A histidine on a helix near the C-terminus of the target, a phasin protein from Rhizobiaceae, lies between the heavy chain (HC) and light chain (LC) of the starting antibody Fv. All structures and binding outcomes here are computed, not measured.

Target: MSDVTSGQEARSVVSFFPLAWRQDLVKRSAIALDNHHGNAAIDFWRNTCRDLGAELIARGCPEEEMRLQILDFQAAVQVELLEMHRAELARG

Starting Fv: VH: QVQLQESGPGLVAPSQSLSITCTVSGFSLTSADVNWVRQPPGKGLEWLGMISKNGDTVYNSALKSRLSISKDNSKSQVFLKMNSLHTDDTARYYCARSITGTPVYWGQGTTLTVSS VL: DIVLTQSPASLSASVGETVTITCRASGNVLSNLAWYQQKQGKSPQLLVYYIEYLLDGVPSRFSGSGSGTQYSLKINSLQPDDFGSYYCQHDYFGIITFGGGTKLEIK

Backbone model:
Amino acid sequence: MSDVTSGQEARSVVSFFPLAWRQDLVKRSAIALDNHHGNAAIDFWRNTCRDLGAELIARGCPEEEMRLQILDFQAAVQVELLEMHRAELARG
Amino acid sequence: QVQLQESGPGLVAPSQSLSITCTVSGFSLTSADVNWVRQPPGKGLEWLGMISKNGDTVYNSALKSRLSISKDNSKSQVFLKMNSLHTDDTARYYCARSITGTPVYWGQGTTLTVSS
Amino acid sequence: DIVLTQSPASLSASVGETVTITCRASGNVLSNLAWYQQKQGKSPQLLVYYIEYLLDGVPSRFSGSGSGTQYSLKINSLQPDDFGSYYCQHDYFGIITFGGGTKLEIK
Repeated sequence: MSDVTSGQEARSVVSFFPLAWRQDLVKRSAIALDNHHGNAAIDFWRNTCRDLGAELIARGCPEEEMRLQILDFQAAVQVELLEMHRAELARG
Repeated sequence: QVQLQESGPGLVAPSQSLSITCTVSGFSLTSADVNWVRQPPGKGLEWLGMISKNGDTVYNSALKSRLSISKDNSKSQVFLKMNSLHTDDTARYYCARSITGTPVYWGQGTTLTVSS
Repeated sequence: DIVLTQSPASLSASVGETVTITCRASGNVLSNLAWYQQKQGKSPQLLVYYIEYLLDGVPSRFSGSGSGTQYSLKINSLQPDDFGSYYCQHDYFGIITFGGGTKLEIK
């Protein structure tokens, strides 16, 4: 994507709020992963990422940007799982 | 305070079945996942399977046909059953509570010897 | 199925030396990789979780690192209490895999 100039020219470029910044989605996904196991968890995760990617594509997100968005989302969910781990360790 | 303790038969003949009980305290089985892990003498750790807080089970694919894990939440007990025992099943058997997929709290283990 | 290959299988070292144990995964690994210490006759004890986080009470001379398919546990300035066996472990959606282990012996 070429450089985007804000202000008076914003109407010509579509920007997508990063999936990784959607805190409710990230947290719900981490909780869902913690409650699924084995093949069910693998299928859930693949379907979740595929559906989010397809939504971005349908809204006009370039394929390369969509892939980066999914990678960043996956990393954010892993951070949430880590924080859930640390909280449970603190409870004993 | 969190404790897990395994108990089993100690010695079993080949082709028979194993039943080991893991008794837990300091947490509820409805709030935690429990794993079974074994270790043959002088060898490494081998994961056998798990039962989730919700009662779902996942098994080591190489052993799945011979394994069954179940639990009784009200008795704070998790059960491991293994059929068609071989001498290669001789090992120390552990149960372990995991936190987000990581075994953190381990029992002391119980030794099973499979010998004729 | 993810296979974890640890190296070396055994290692001799002296007190005060620095050692590194490696764990290689056969495919994509999520961030939940852990390291355990097991002393003779005892249950495994967690040292490191999520690649680099030390469990409370673990000395800071232990450190975990890695990304992709390559992971390491480093022990600086070995102490007598550090000798024993070490295992890496990965959780893939509830499916747990252990590495083959590394036996760390006093030289």

Numbering is sequential along each chain, and residues without an HC or LC label belong to the target. CDR-H3 and the CDR-L2 region surround His85, CDR-H2 meets the loop at His37, and CDR-L3 covers a hydrophobic patch around Ile42. Each variant derives from the template, the best design so far.

## Variant 1

The variant with tyrosine in place of HC Met50, asparagine in place of HC Thr100 and phenylalanine in place of LC Tyr50 is predicted to be strongly affinity-lowering. In the template, the methionine touches His37, the threonine hydrogen-bonds to His85, and the tyrosine covers Leu81, Leu82 and His85. No reliable complex emerges, leaving the cause unresolved.

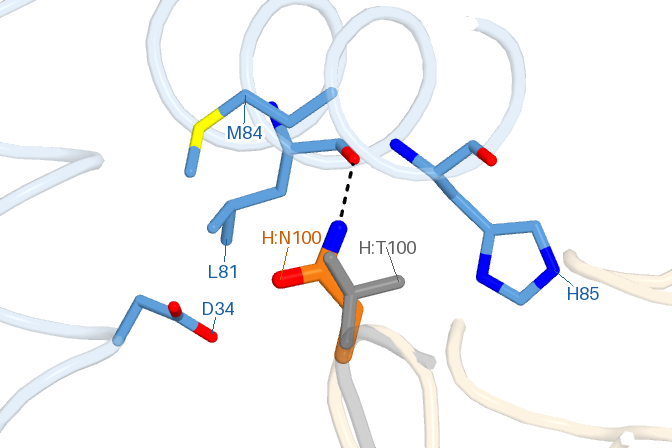
Asparagine (orange) in place of HC Thr100 (gray), with target Met84 and His85 (blue). Only one of the repeated predictions is pictured each time, with dashes for its possible hydrogen bonds; only those that persist from model to model count as bonds in the text.

## Variant 2

With leucine in place of LC Tyr50, the Fv is predicted to perform far worse than the template. Its placement is uncertain, but leucine probably cannot match the ring's broad coverage of Leu81, Leu82 and His85.

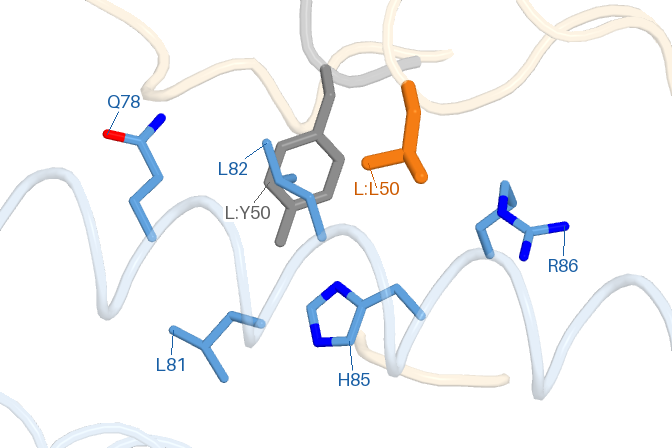
Leucine in place of LC Tyr50, with Leu81, Leu82 and His85.

## Variant 3

With asparagine in place of both HC Ile99 and LC Leu30, and valine in place of LC Tyr53, predicted affinity declines. HC Asn99 keeps the backbone hydrogen bond to His85 but loses Leu89, which HC Val104 now touches. LC Val53 loses Arg86, while LC residue 30 still only grazes Gln78. Reduced packing along the helix is a plausible cause.

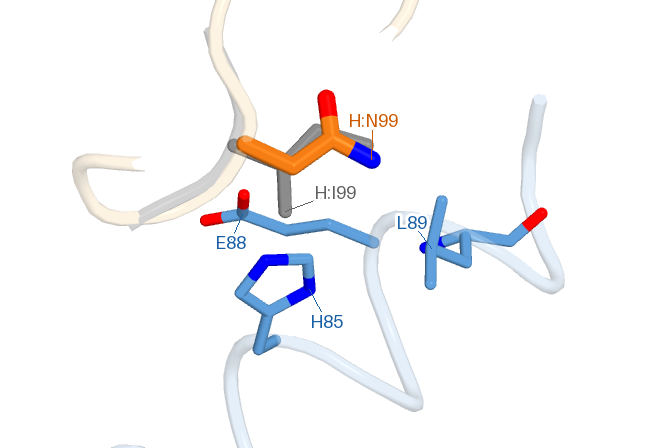
Asparagine in place of HC Ile99, with His85, Glu88 and Leu89.

## Variant 4

For aspartate in place of HC Ser31, glutamate in place of LC Val29 and serine in place of LC Gly94, the prediction is, in a word, better. The serine packs against and hydrogen-bonds to His37, which glycine hardly reached; neither new acid makes a steady contact. This may outweigh losing the bond from HC Asp33 to His37 and the salt bridge from HC Lys53 to Asp34. The variant becomes the template.

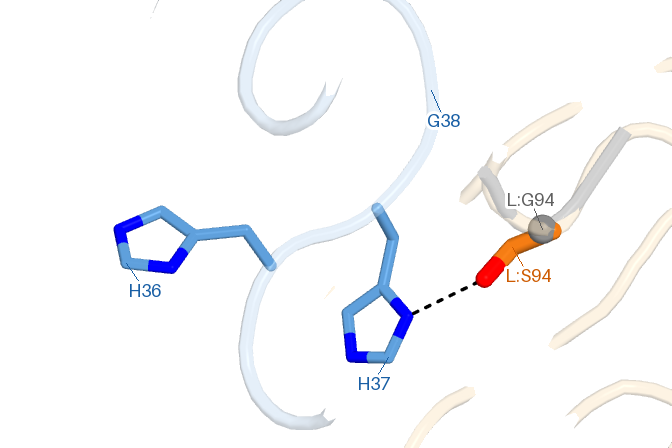
Serine in place of LC Gly94, with His37.

## Variant 5

The variant with tyrosine in place of both HC Asp56 and LC Phe93, and leucine in place of HC Val58, is modelled as affinity-preserving. Both HC positions keep their loop contacts, and LC Tyr93 loses Trp45 but retains Leu33, Ala41 and Ile42. Largely conserved packing may explain the tolerance. The template stands.

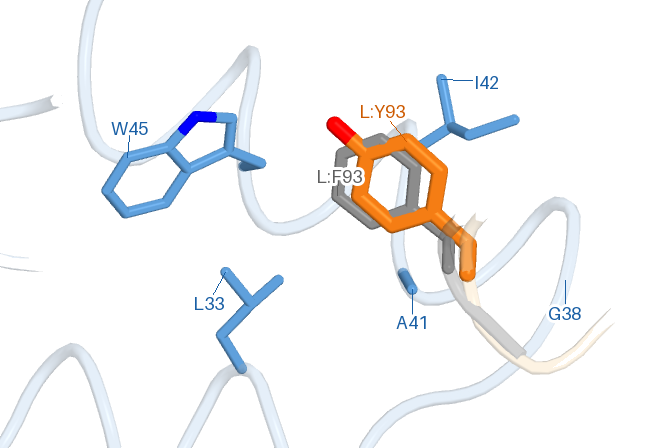
Tyrosine in place of LC Phe93, with Leu33, Ile42 and Trp45.

## Variant 6

With serine in place of HC Arg97, glutamine in place of HC Thr100 and phenylalanine in place of LC Leu55, the Fv is expected to perform far worse than the template. Arginine's salt bridge to Glu88 and hydrogen bond to the Gly92 backbone disappear. The glutamine gains a bond to Asp34 and the phenylalanine keeps the Leu89 contact, apparently without compensating.

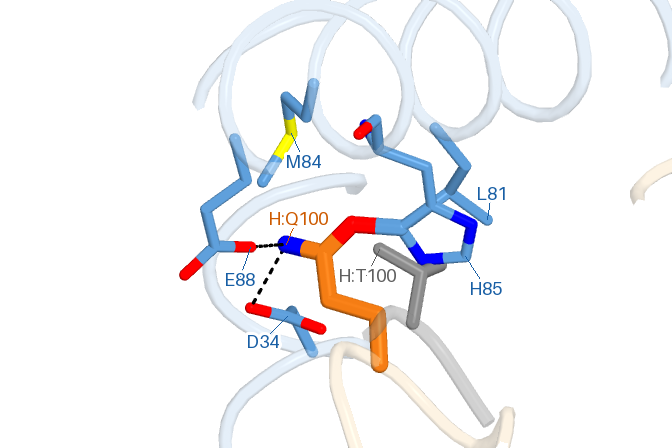
Glutamine in place of HC Thr100, with Asp34, Met84 and His85.

## Variant 7

With glutamate in place of LC Leu55, computed affinity holds steady. Its Leu89 contact mostly fades, suggesting that this packing is dispensable, although the returning salt bridge from HC Lys53 to Asp34 may compensate. The template is unchanged.

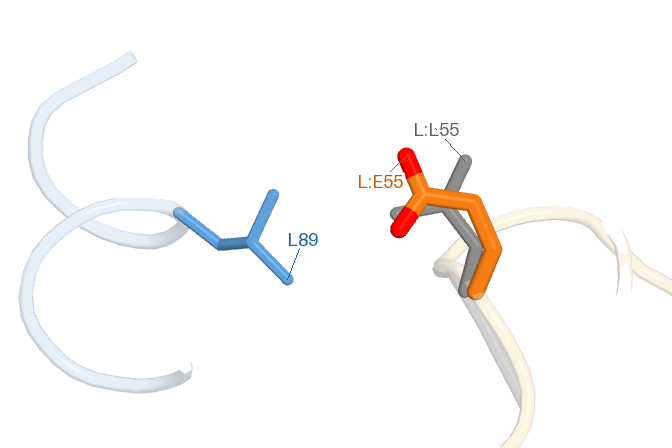
Glutamate in place of LC Leu55, with Leu89.

## Variant 8

For tyrosine in place of HC Met50, threonine in place of HC Asp56 and glutamine in place of LC Phe93, the predicted verdict is much worse. No dependable structure results. Polar glutamine may suit phenylalanine's hydrophobic patch poorly, or HC Tyr50, shared with variant 1, may crowd His37.

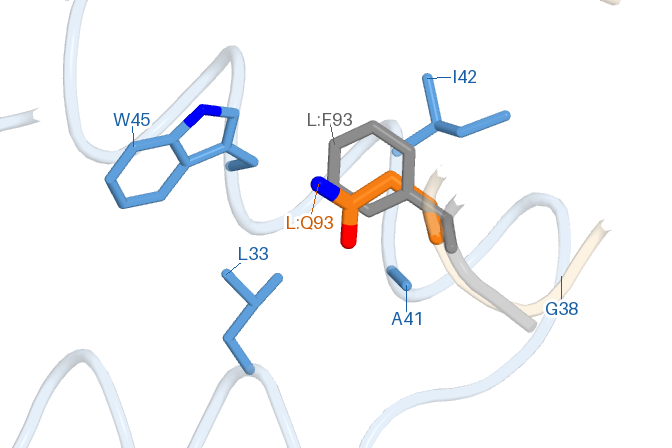
Glutamine in place of LC Phe93, with Leu33, Ile42 and Trp45.

## Variant 9

The variant with glutamine in place of both HC Ile99 and LC Tyr49, and arginine in place of LC Ser94, is predicted to be sharply affinity-lowering. It replaces side chains that cover His85 and Leu89 with more polar ones and puts a long cation where serine bonded His37. Any of these could contribute, and the complex cannot be modelled reliably.

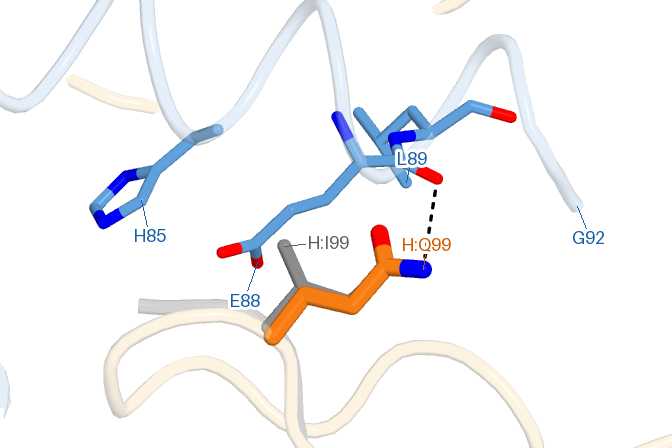
Glutamine in place of HC Ile99, with His85, Glu88 and Leu89.

## Variant 10

With asparagine in place of HC Asp33 and serine in place of both HC Val58 and LC Glu52, the Fv is predicted to perform worse than the template. Valine's packing against His37 and Gly38 vanishes. This is the likeliest cause, since the other positions make little or no contact before or after.

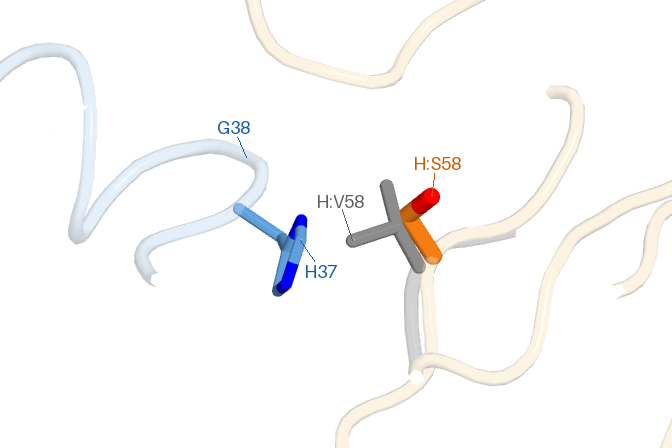
Serine in place of HC Val58, with His37 and Gly38.

## Variant 11

With proline in place of LC Tyr49, modelled affinity declines steeply. This framework tyrosine spans Leu82, His85, Arg86 and Leu89, whereas proline reaches only Leu82. Lost aromatic coverage probably matters, though proline may also distort the backbone.

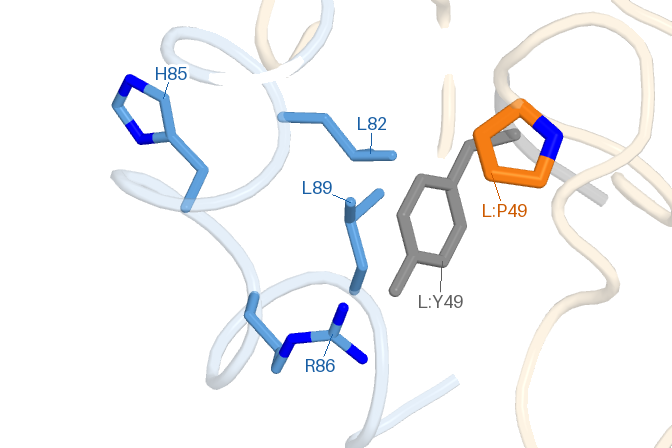
Proline in place of LC Tyr49, with Leu82, His85, Arg86 and Leu89.

## Variant 12

For threonine in place of LC Ile51, the one-word prediction is better. Neither residue contacts the target steadily, so the effect appears indirect, perhaps through repositioning of CDR-L1. There, LC Glu29 gains a salt bridge to Arg46 and LC Leu30 settles against Trp45 and Gln78, although LC Ser31 loses a hydrogen bond to Gln78. The substitution is carried forward.

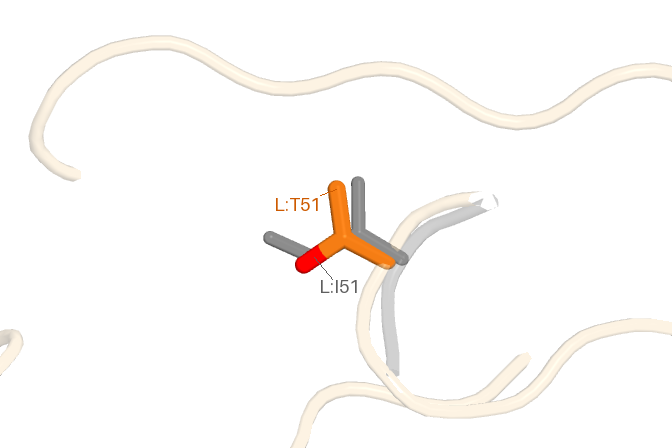
Threonine in place of LC Ile51, with no target residue near enough to show.

## Variant 13

The variant with asparagine in place of LC Tyr53 is computed to be affinity-preserving. Asparagine keeps the Leu82 contact and exchanges packing against Arg86 for a hydrogen bond, apparently an even trade. It is not adopted.

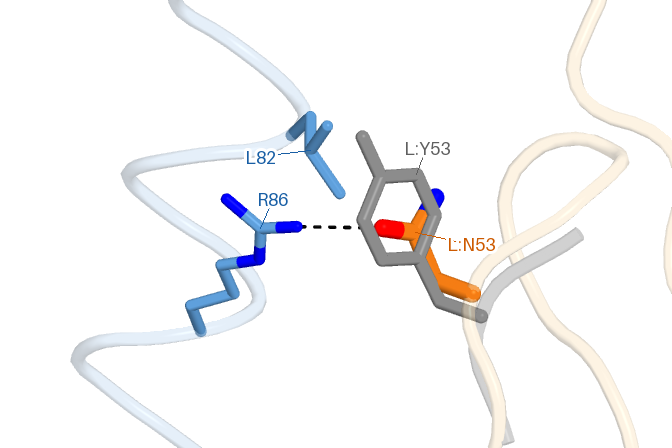
Asparagine in place of LC Tyr53, with Leu82 and Arg86.

## Variant 14

With tyrosine in place of LC Ser31, the Fv is expected to perform worse than the template. The backbone bond to Gln78 persists and the ring adds packing there, but LC Leu30 loses Trp45. The extra bulk may displace a more useful contact.

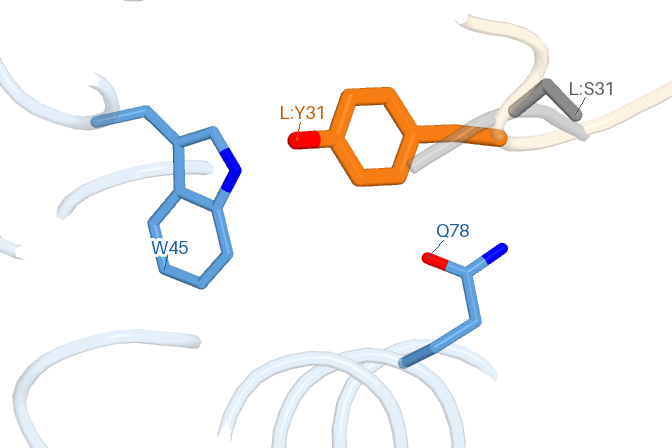
Tyrosine in place of LC Ser31, with Trp45 and Gln78.

## Variant 15

With asparagine in place of HC Arg97, predicted affinity declines. The shorter, neutral side chain holds neither Glu88 nor Gly92, and HC Ile99 loses Leu89. Together with variant 6, this suggests that arginine's reach and charge matter.

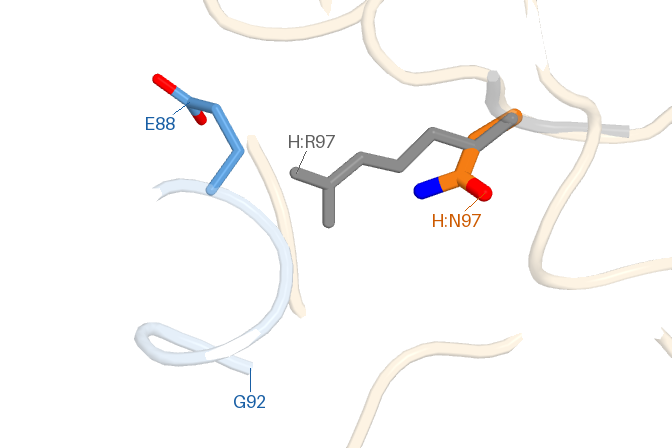
Asparagine in place of HC Arg97, with Glu88 and Gly92.

## Variant 16

For histidine in place of HC Asp33, glutamate in place of LC Leu55 and asparagine in place of LC Asp91, the predicted verdict is better. Where aspartate only brushed His37, histidine rests against it and hydrogen-bonds to the Asp34 backbone. LC Glu55 again loosens the Leu89 contact, and LC residue 91 still has no steady partner. The histidine is a plausible contributor but is not tested alone. All three substitutions enter the template.

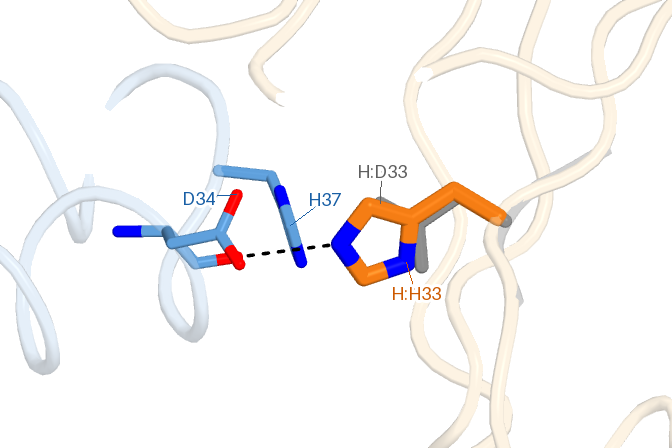
Histidine in place of HC Asp33, with Asp34 and His37.

## Variant 17

The variant with tyrosine in place of HC Ser52 is predicted to be strongly affinity-lowering. Serine touches only His37, while tyrosine also reaches Asn35 and bonds to the His36 backbone. However, HC His33 and HC Met50 lose their packing against His37, and LC Ser94 loses its bond to that residue, suggesting that the ring disrupts the fit around it.

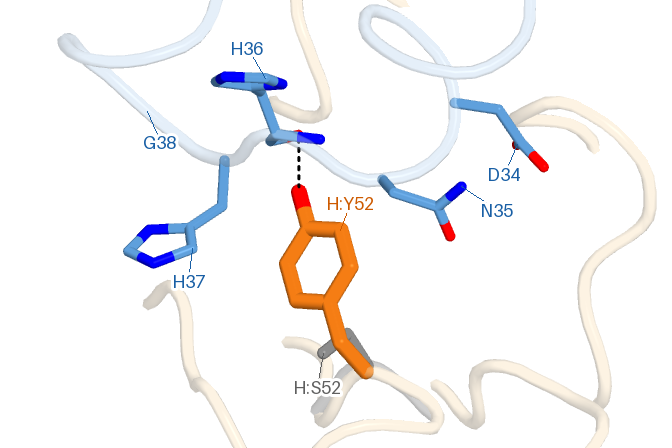
Tyrosine in place of HC Ser52, with Asn35, His36 and His37.

## Overall result

Variant 16 is the best design, with predicted binding far better than that of the starting Fv. It carries HC Asp31 and HC His33, together with LC Glu29, LC Thr51, LC Glu55, LC Asn91 and LC Ser94.

Final Fv: VH: QVQLQESGPGLVAPSQSLSITCTVSGFSLTDAHVNWVRQPPGKGLEWLGMISKNGDTVYNSALKSRLSISKDNSKSQVFLKMNSLHTDDTARYYCARSITGTPVYWGQGTTLTVSS VL: DIVLTQSPASLSASVGETVTITCRASGNELSNLAWYQQKQGKSPQLLVYYTEYLEDGVPSRFSGSGSGTQYSLKINSLQPDDFGSYYCQHNYFSIITFGGGTKLEIK

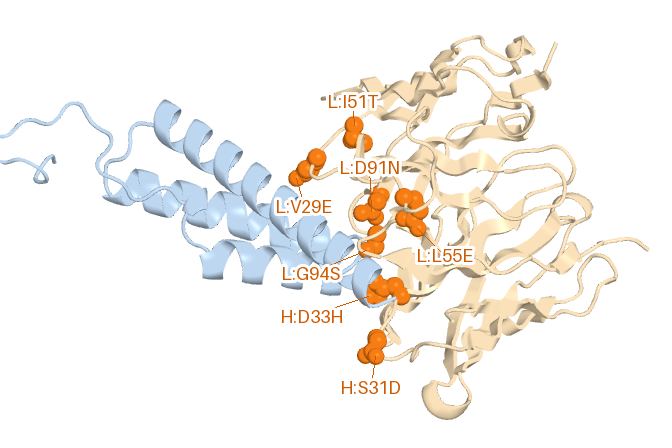
The final complex, with the target pale blue, the binder pale orange and side chains that differ from the start as orange spheres.

Along the His85 helix, the predictions favor aromatic rings at LC 49 and LC 50, a hydrophobic side chain at HC 99, and arginine at HC 97 to pair with Glu88. LC 53 and LC 55 can accept polar residues.

Around His37, they favor a small residue at HC 52 and aliphatic packing at HC 58, alongside HC Met50, HC His33 and LC Ser94. The patch from Leu33 to Trp45 appears to suit an aromatic at LC 93, supported by LC Leu30 and, indirectly, LC Thr51. Several of these preferences rest on combined substitutions and remain tentative.

The predictions argue against removing the central tyrosines or the arginine, and against bulky rings at HC 52 or LC 31, where new contacts come at the expense of existing ones.